# Shaping a minibinder for TrbA

A methionine with glutamates close by sits on a helix of our target, the conjugal transfer protein TrbA from Bacteroidota.

Target sequence: MAKIKGEKQYQLLLKKVEELMEIVNENTSENDPDFIELDVLADLVEEYETEHYPIAVPSLTEVLKLRMLELNLTQKTLAEMLGISASRVSEYLTGKSEPTLQVARKIHQKLNIDANVILGAV

Starting binder: MRKYFARAEFETDDGEHTLFIVFDLDDDGRIVHEPRILGPADAPEIAALIAYAAESAKTIEEVEARFERLGIKLYRRR

Here is the predicted structure of the unmutated complex.
Amino acid sequence: MAKIKGEKQYQLLLKKVEELMEIVNENTSENDPDFIELDVLADLVEEYETEHYPIAVPSLTEVLKLRMLELNLTQKTLAEMLGISASRVSEYLTGKSEPTLQVARKIHQKLNIDANVILGAV
Amino acid sequence: MRKYFARAEFETDDGEHTLFIVFDLDDDGRIVHEPRILGPADAPEIAALIAYAAESAKTIEEVEARFERLGIKLYRRR
């Protein structure tokens, strides 16, 4: 399959993907020419983006906030869950401090947050 | 297995942003691969959070619920 050769071509094809997404819906047949074109162009765009715009691992701060929302936790109840002070939770939520390995294990186990997010590795 | 294409819209202080998500669904409507994000150049930090919020979701409905909590609107064309 052809590859996108540069940024100008990428932007034009991404715009075409956007346009086709206004037409293709849940009921569009996989044999519909618009679906087929969207499928092909999306694959080309994804390949280019994987190379030029890789999606990074989100920060621990952002994932902690997400888990607090999902579990209806306050900073106080999160601190109780992790067995640490509220001030330490605040430091993790603002990115001012990194957890120790002991706390990192609790974050992983109790909040189901991937180790690569906790360690900041990609 | 069938691809399903969706739009995710999100508003920041800089204005509105749009990303596109491709889901691979099995015959039961379950997500069988990591959803793919298209258009991350405009909002790479948000794209990372969107990808993480969609991670391990089993259905598009589950993804919608997670996105709603983040203030992200997922458009599903019928």

Every structure and outcome here is computed, not measured. Each variant is built on and compared with the current lead, the best design so far, and mutations always refer to the binder.

## 1. F5L, F20S, E55S

Should F5L, F20S and E55S be avoided? As a set, yes: predicted binding drops. Both phenylalanines rest against target Met21, as do their smaller replacements, but Leu5 trades target Phe35 for Val24 and Ser20 loses target Glu18. Reduced packing probably outweighs any relief from removing Glu55, a negative charge near target Asp114.

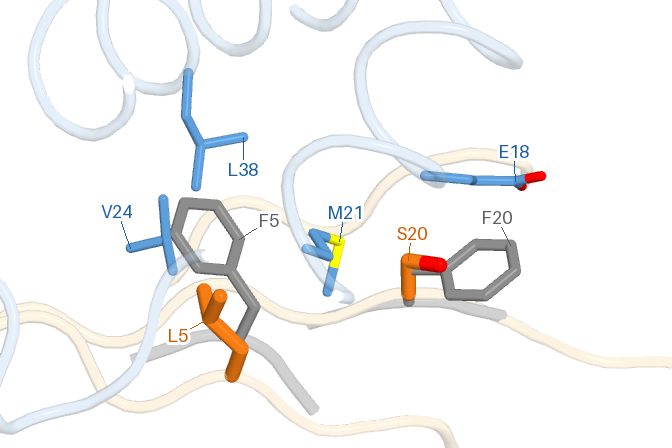
F5L and F20S near target Met21 and Leu38, with the old binder overlaid on the new pose; old side chains are gray, new ones orange and target residues blue. Dashes in these pictures mark polar contacts in a single prediction; the text counts only contacts that most of the models share.

## 2. A41L, L70W, R77L

How does the A41L, L70W, R77L variant compare with the current lead? It is predicted to bind more weakly. Leu41 and Trp70 add contacts with target Glu49 and Glu70, respectively. Leu77 reaches target Met21 but gives up arginine's salt bridge and hydrogen bond to target Glu22, a possible source of the loss.

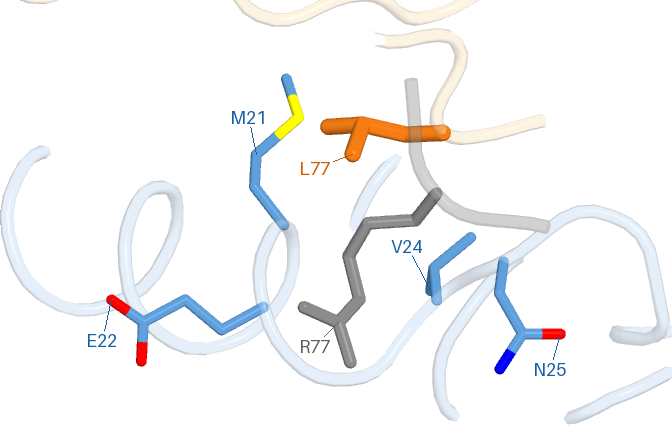
R77L beside target Met21, Glu22 and Asn25.

## 3. R36Q, R69L

Should R36Q with R69L be considered a gain-of-binding variant? Yes, it gains predicted binding and becomes the current lead. On the binder's third strand, Gln36 replaces salt bridges to target Asp43 and Glu46 with hydrogen bonds. On its second helix, position 69 shifts from target Glu70 to the target's own Leu69, a hydrophobic pairing that may help. Either mutation could be responsible.

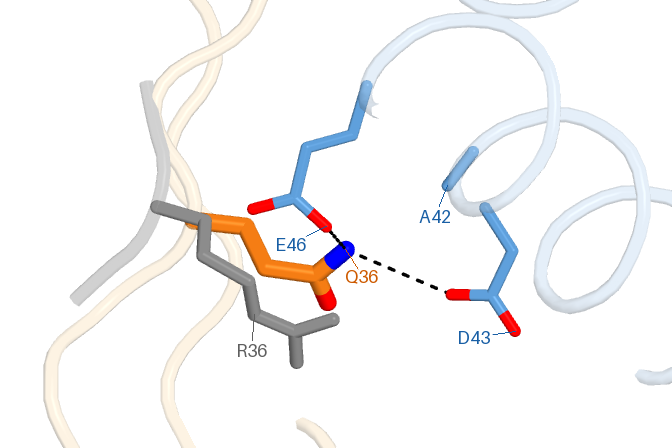
R36Q beside target Ala42, Asp43 and Glu46.

## 4. A41P, R77N

What do A41P and R77N do to affinity? They leave the prediction about the same, so neither is kept. Pro41 preserves the binder's loop contact with target Tyr53. Asn77 loses the salt bridge to target Glu22 but hydrogen-bonds to the target backbone at Met21 and Val24, which may compensate.

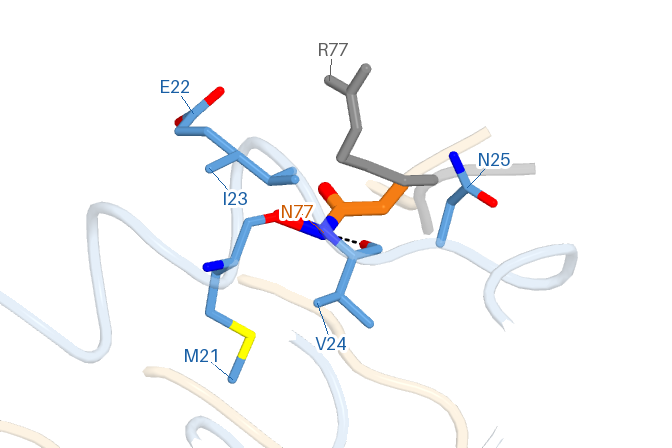
R77N alongside target Met21 through Asn25.

## 5. Q36R, K73E

Should Q36R with K73E be avoided? Not necessarily; the pair is predicted to be neutral, and the lead stands. Arg36 restores the salt bridges to target Asp43 and Glu46, while binder position 73 makes no lasting contact either way. This hints that R69L drove the earlier gain, although K73E clouds the comparison.

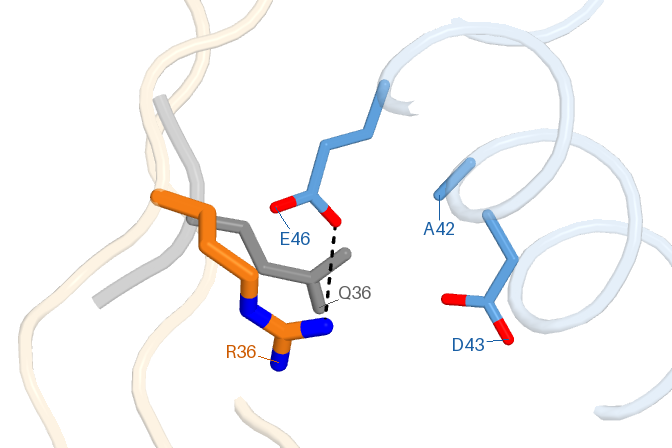
Q36R beside target Ala42, Asp43 and Glu46.

## 6. K3R, F20Y

How does the K3R, F20Y variant compare with the current lead? It is modelled to bind about equally well and is not carried forward. Both mutations conserve the strands' chemistry: Arg3 still pairs with target Asp39 and Asp43, and Tyr20 still lays a ring against target Glu18 and Met21.

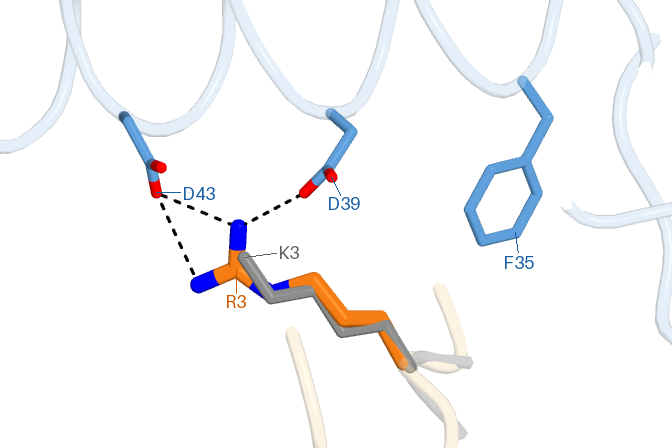
K3R near target Phe35, Asp39 and Asp43.

## 7. A6I, A53G, L69A

Do A6I, A53G and L69A make a gain-of-binding variant? No, it loses predicted binding. Binder Ala69 no longer reaches target Leu69, while positions 6 and 53 still only graze the target. The lost packing may matter, but glycine could also loosen the binder's first helix.

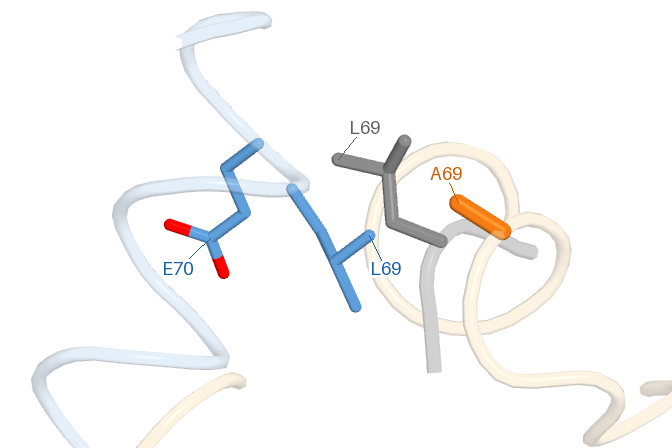
Binder mutation L69A opposite target Leu69 and Glu70.

## 8. R7Y, A51V, Y52M

What do R7Y, A51V and Y52M do to affinity? They reduce it sharply in the prediction. Tyr52, on the binder's first helix, covers target Pro58, Val63 and Val117; methionine exchanges Val117 for target Leu66. Tyr7 turns the salt bridge with target Glu22 into a hydrogen bond, and Val51 stays marginal. A flexible chain may fill the hydrophobic patch less well than a ring.

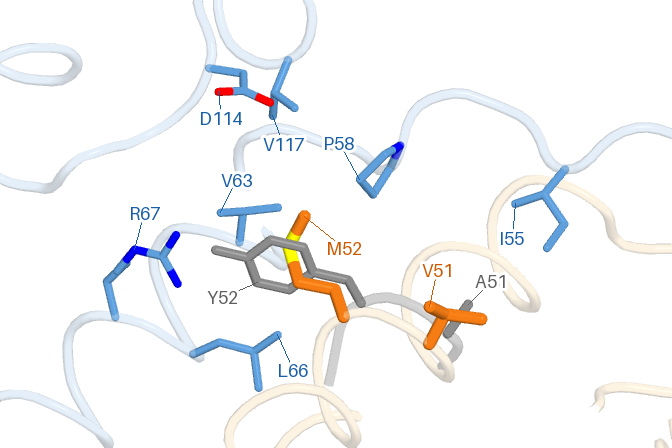
Y52M and A51V near target Ile55, Pro58, Val63 and Val117.

## 9. K3Y, Q36R, Y52I

Should K3Y, Q36R and Y52I be avoided? Together, yes: predicted binding drops steeply. Ile52 keeps target Pro58 but loses Val63 and Val117, and Tyr3 forfeits the salt bridges to target Asp39 and Asp43. Q36R was tolerated earlier, and another large loss on replacing binder Tyr52 points toward that ring without isolating it.

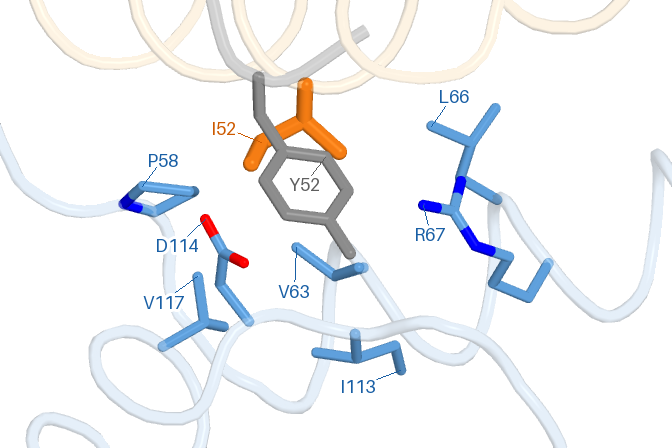
Y52I near target Pro58, Val63 and Val117.

## 10. F5H, R7M, V22A

How does the F5H, R7M, V22A variant compare with the current lead? It is expected to bind more weakly. His5 retains target Met21, Val24, Phe35 and Leu38, but its polar ring probably suits these greasy neighbours less well. Met7 also loses the salt bridge to target Glu22, and binder Ala22 loses a faint contact with target Ala42.

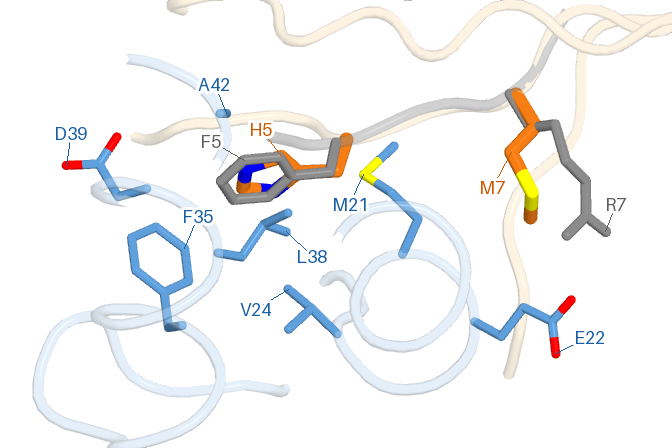
F5H and R7M near target Met21, Glu22, Phe35 and Leu38.

## 11. F5Y, L38M

Should F5Y with L38M count as a gain-of-binding variant? No, computed binding falls. Tyr5 loses target Val24 and Phe35, perhaps because its hydroxyl fits poorly there. On the third strand, binder Met38 swaps target Glu46 for Val17, and nearby binder Gln36 loses its hydrogen bonds. Either site could account for the decline.

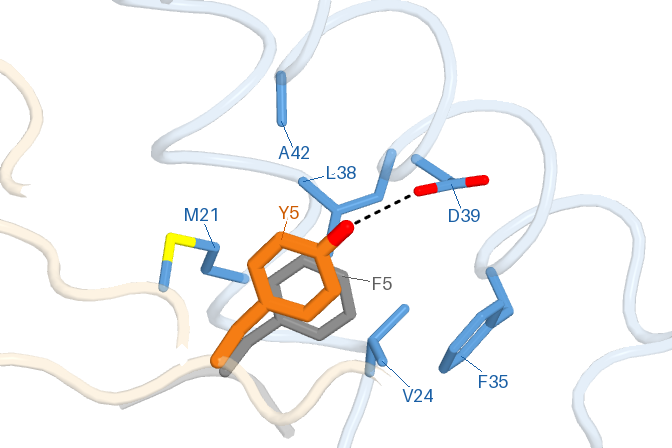
F5Y near target Met21, Val24, Phe35 and Leu38.

## 12. F20N, R77Y

What do F20N and R77Y do to affinity? They are predicted to reduce it. Asn20 hydrogen-bonds to target Glu18 but offers target Met21 less hydrophobic surface. Tyr77 leans on target Met21 and Glu22 without arginine's salt bridge or hydrogen bonds. Both exchanges plausibly cost more than they return.

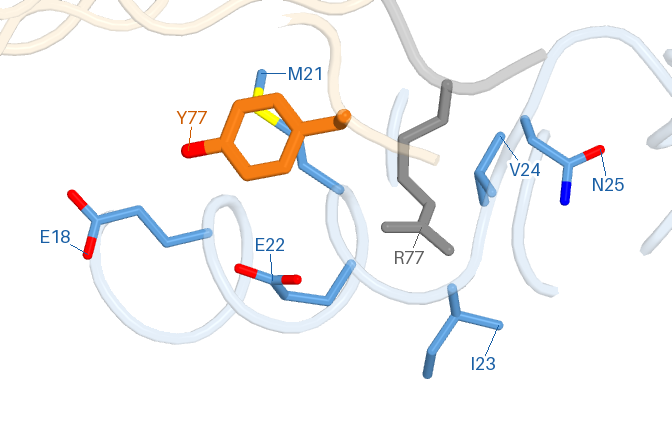
R77Y near target Met21, Glu22 and Asn25.

## 13. A6V, L38R, A41K

Should A6V, L38R and A41K be avoided? In combination, yes: modelled binding plunges. Arg38 and Lys41 form salt bridges with target Glu49 and Glu7, respectively, while Val6 remains peripheral. However, binder Leu38's packing against target Ala42, Val45 and Glu46 is gone. Burying a charge there may cost more than the new ion pairs repay.

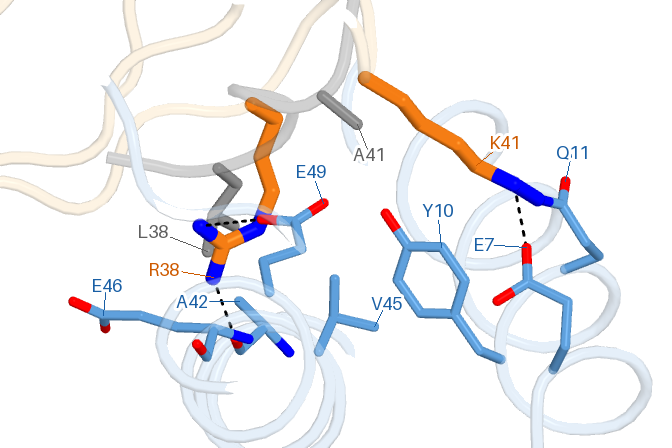
L38R and A41K near target Glu7, Tyr10, Ala42, Val45 and Glu49.

## 14. R2K, K3L, R7L

How does the R2K, K3L, R7L variant compare with the current lead? Its predicted binding is much the same, so the lead stays. Lys2 loses hydrogen bonds to the target backbone, and the leucines give up salt bridges to target Asp39, Asp43 and Glu22. Leu3 now meets target Phe35 and Leu7 target Met21, suggesting that packing can stand in for these first-strand charges.

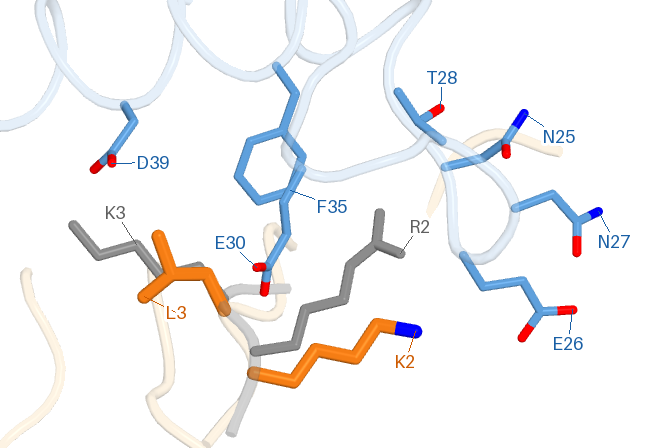
K3L and R2K near target Glu30, Phe35 and Asp39.

## 15. Y4V, A53V, K58T

Do Y4V, A53V and K58T make a gain-of-binding variant? Yes, it gains predicted binding and becomes the current lead. The contacts do not explain why: Val4 still meets target Glu26, Val53 only brushes target Leu66, and Thr58 lies in a loop without a regular partner. Indirect effects are possible, as binder Arg2 trades its hydrogen bonds to the target backbone for a salt bridge with Glu26.

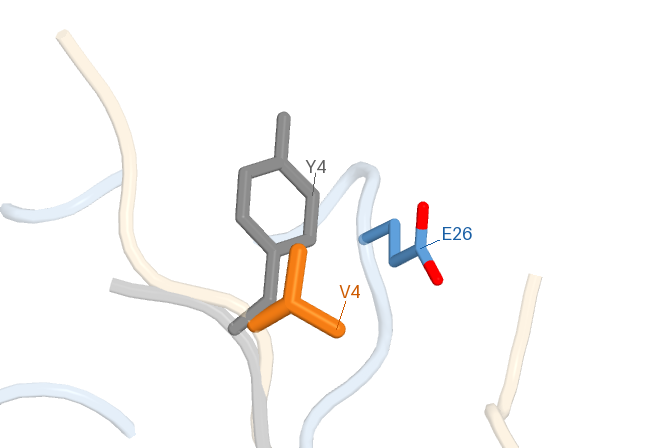
Y4V beside target Glu26.

## 16. E45P, R77N

What do E45P and R77N do to affinity? They leave it essentially unchanged in the prediction and are not kept. Pro45, in the binder's first helix, only skims target Glu62. Asn77 again replaces a salt bridge with hydrogen bonds to the target backbone, here at Met21, Glu22 and Val24, apparently an even trade.

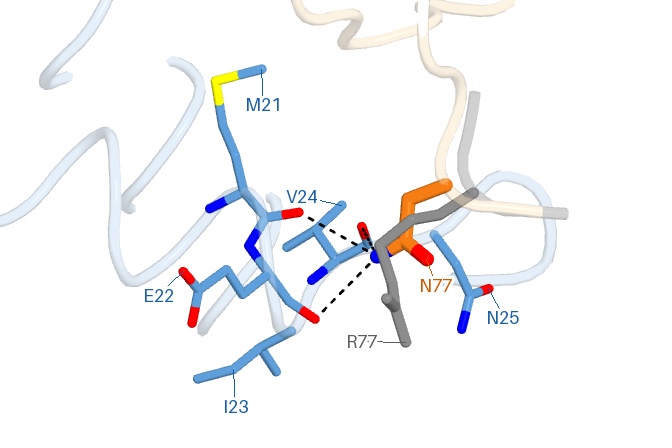
R77N alongside target Met21 through Asn25.

## 17. F20E, V22W

Should F20E with V22W be avoided? Yes, predicted binding drops a long way. On the second strand, Glu20 loses target Leu14 and brings a negative charge close to target Glu18, making repulsion likely. Binder Trp22 gains firmer contact with target Ala42, though its bulk could be a further burden.

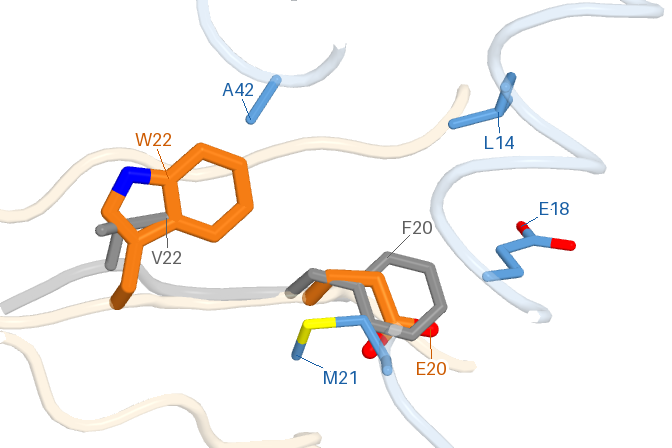
F20E and V22W near target Leu14, Glu18, Met21 and Ala42.

## 18. R7Y, F20E

How does the R7Y, F20E variant compare with the current lead? It is predicted to bind far more weakly. Its placement on the target is too uncertain to read new contacts. Losing binder Arg7's pairing with target Glu22 while adding an acid near target Glu18 may leave this face too negative.

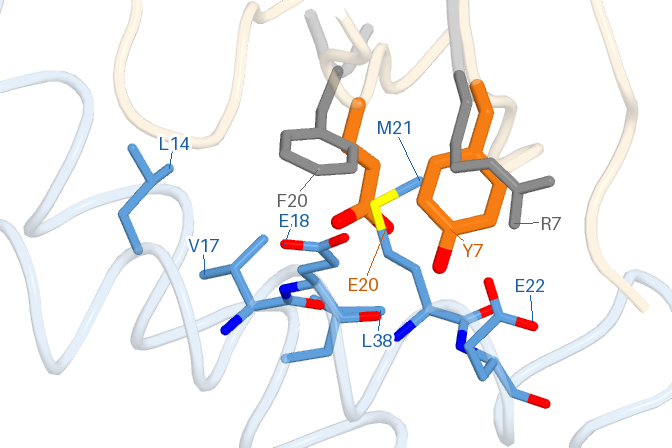
F20E and R7Y, with the variant overlaid on the earlier design's pose, near target Leu14, Glu18, Met21 and Glu22.

## The resulting design

The best design is variant 15, carrying Y4V, R36Q, A53V, K58T and R69L. It is predicted to bind far better than the starting binder, and its interface is modelled with confidence.

Final sequence: MRKVFARAEFETDDGEHTLFIVFDLDDDGRIVHEPQILGPADAPEIAALIAYVAESATTIEEVEARFELLGIKLYRRR

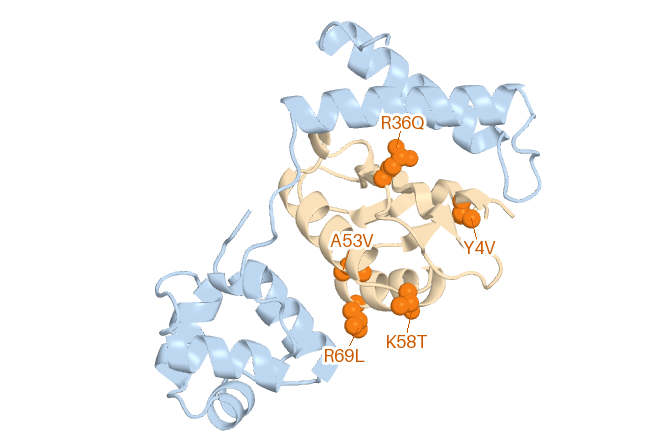
The final complex, with the target pale blue, the binder pale orange and side chains that differ from the start as orange spheres.

## What TrbA wants from a binder

Because mutations come in groups, preferences at single positions are inferences. The predictions favor hydrophobic anchors amid the target's acids. Binder Phe5 and an aromatic ring at position 20 flank target Met21, binder Leu38 covers target Ala42 and Val45, and binder Tyr52 spans target Pro58, Val63 and Val117. Leucine also appears useful at binder position 69, although its final partner is target Glu70.

Polar positions allow more choice. Binder position 36 accepts glutamine or arginine opposite target Asp43 and Glu46. Position 77 favors arginine or asparagine, whose side chains can hydrogen-bond to the target backbone around Glu22. The salt bridges from binder positions 3 and 7 appear replaceable by leucine packing.

The predictions disfavor replacing the binder's Phe5 or Tyr52, putting a small polar or especially an acidic side chain at position 20, or placing arginine at position 38. They favor preserving the hydrophobic anchors over adding salt bridges at their expense.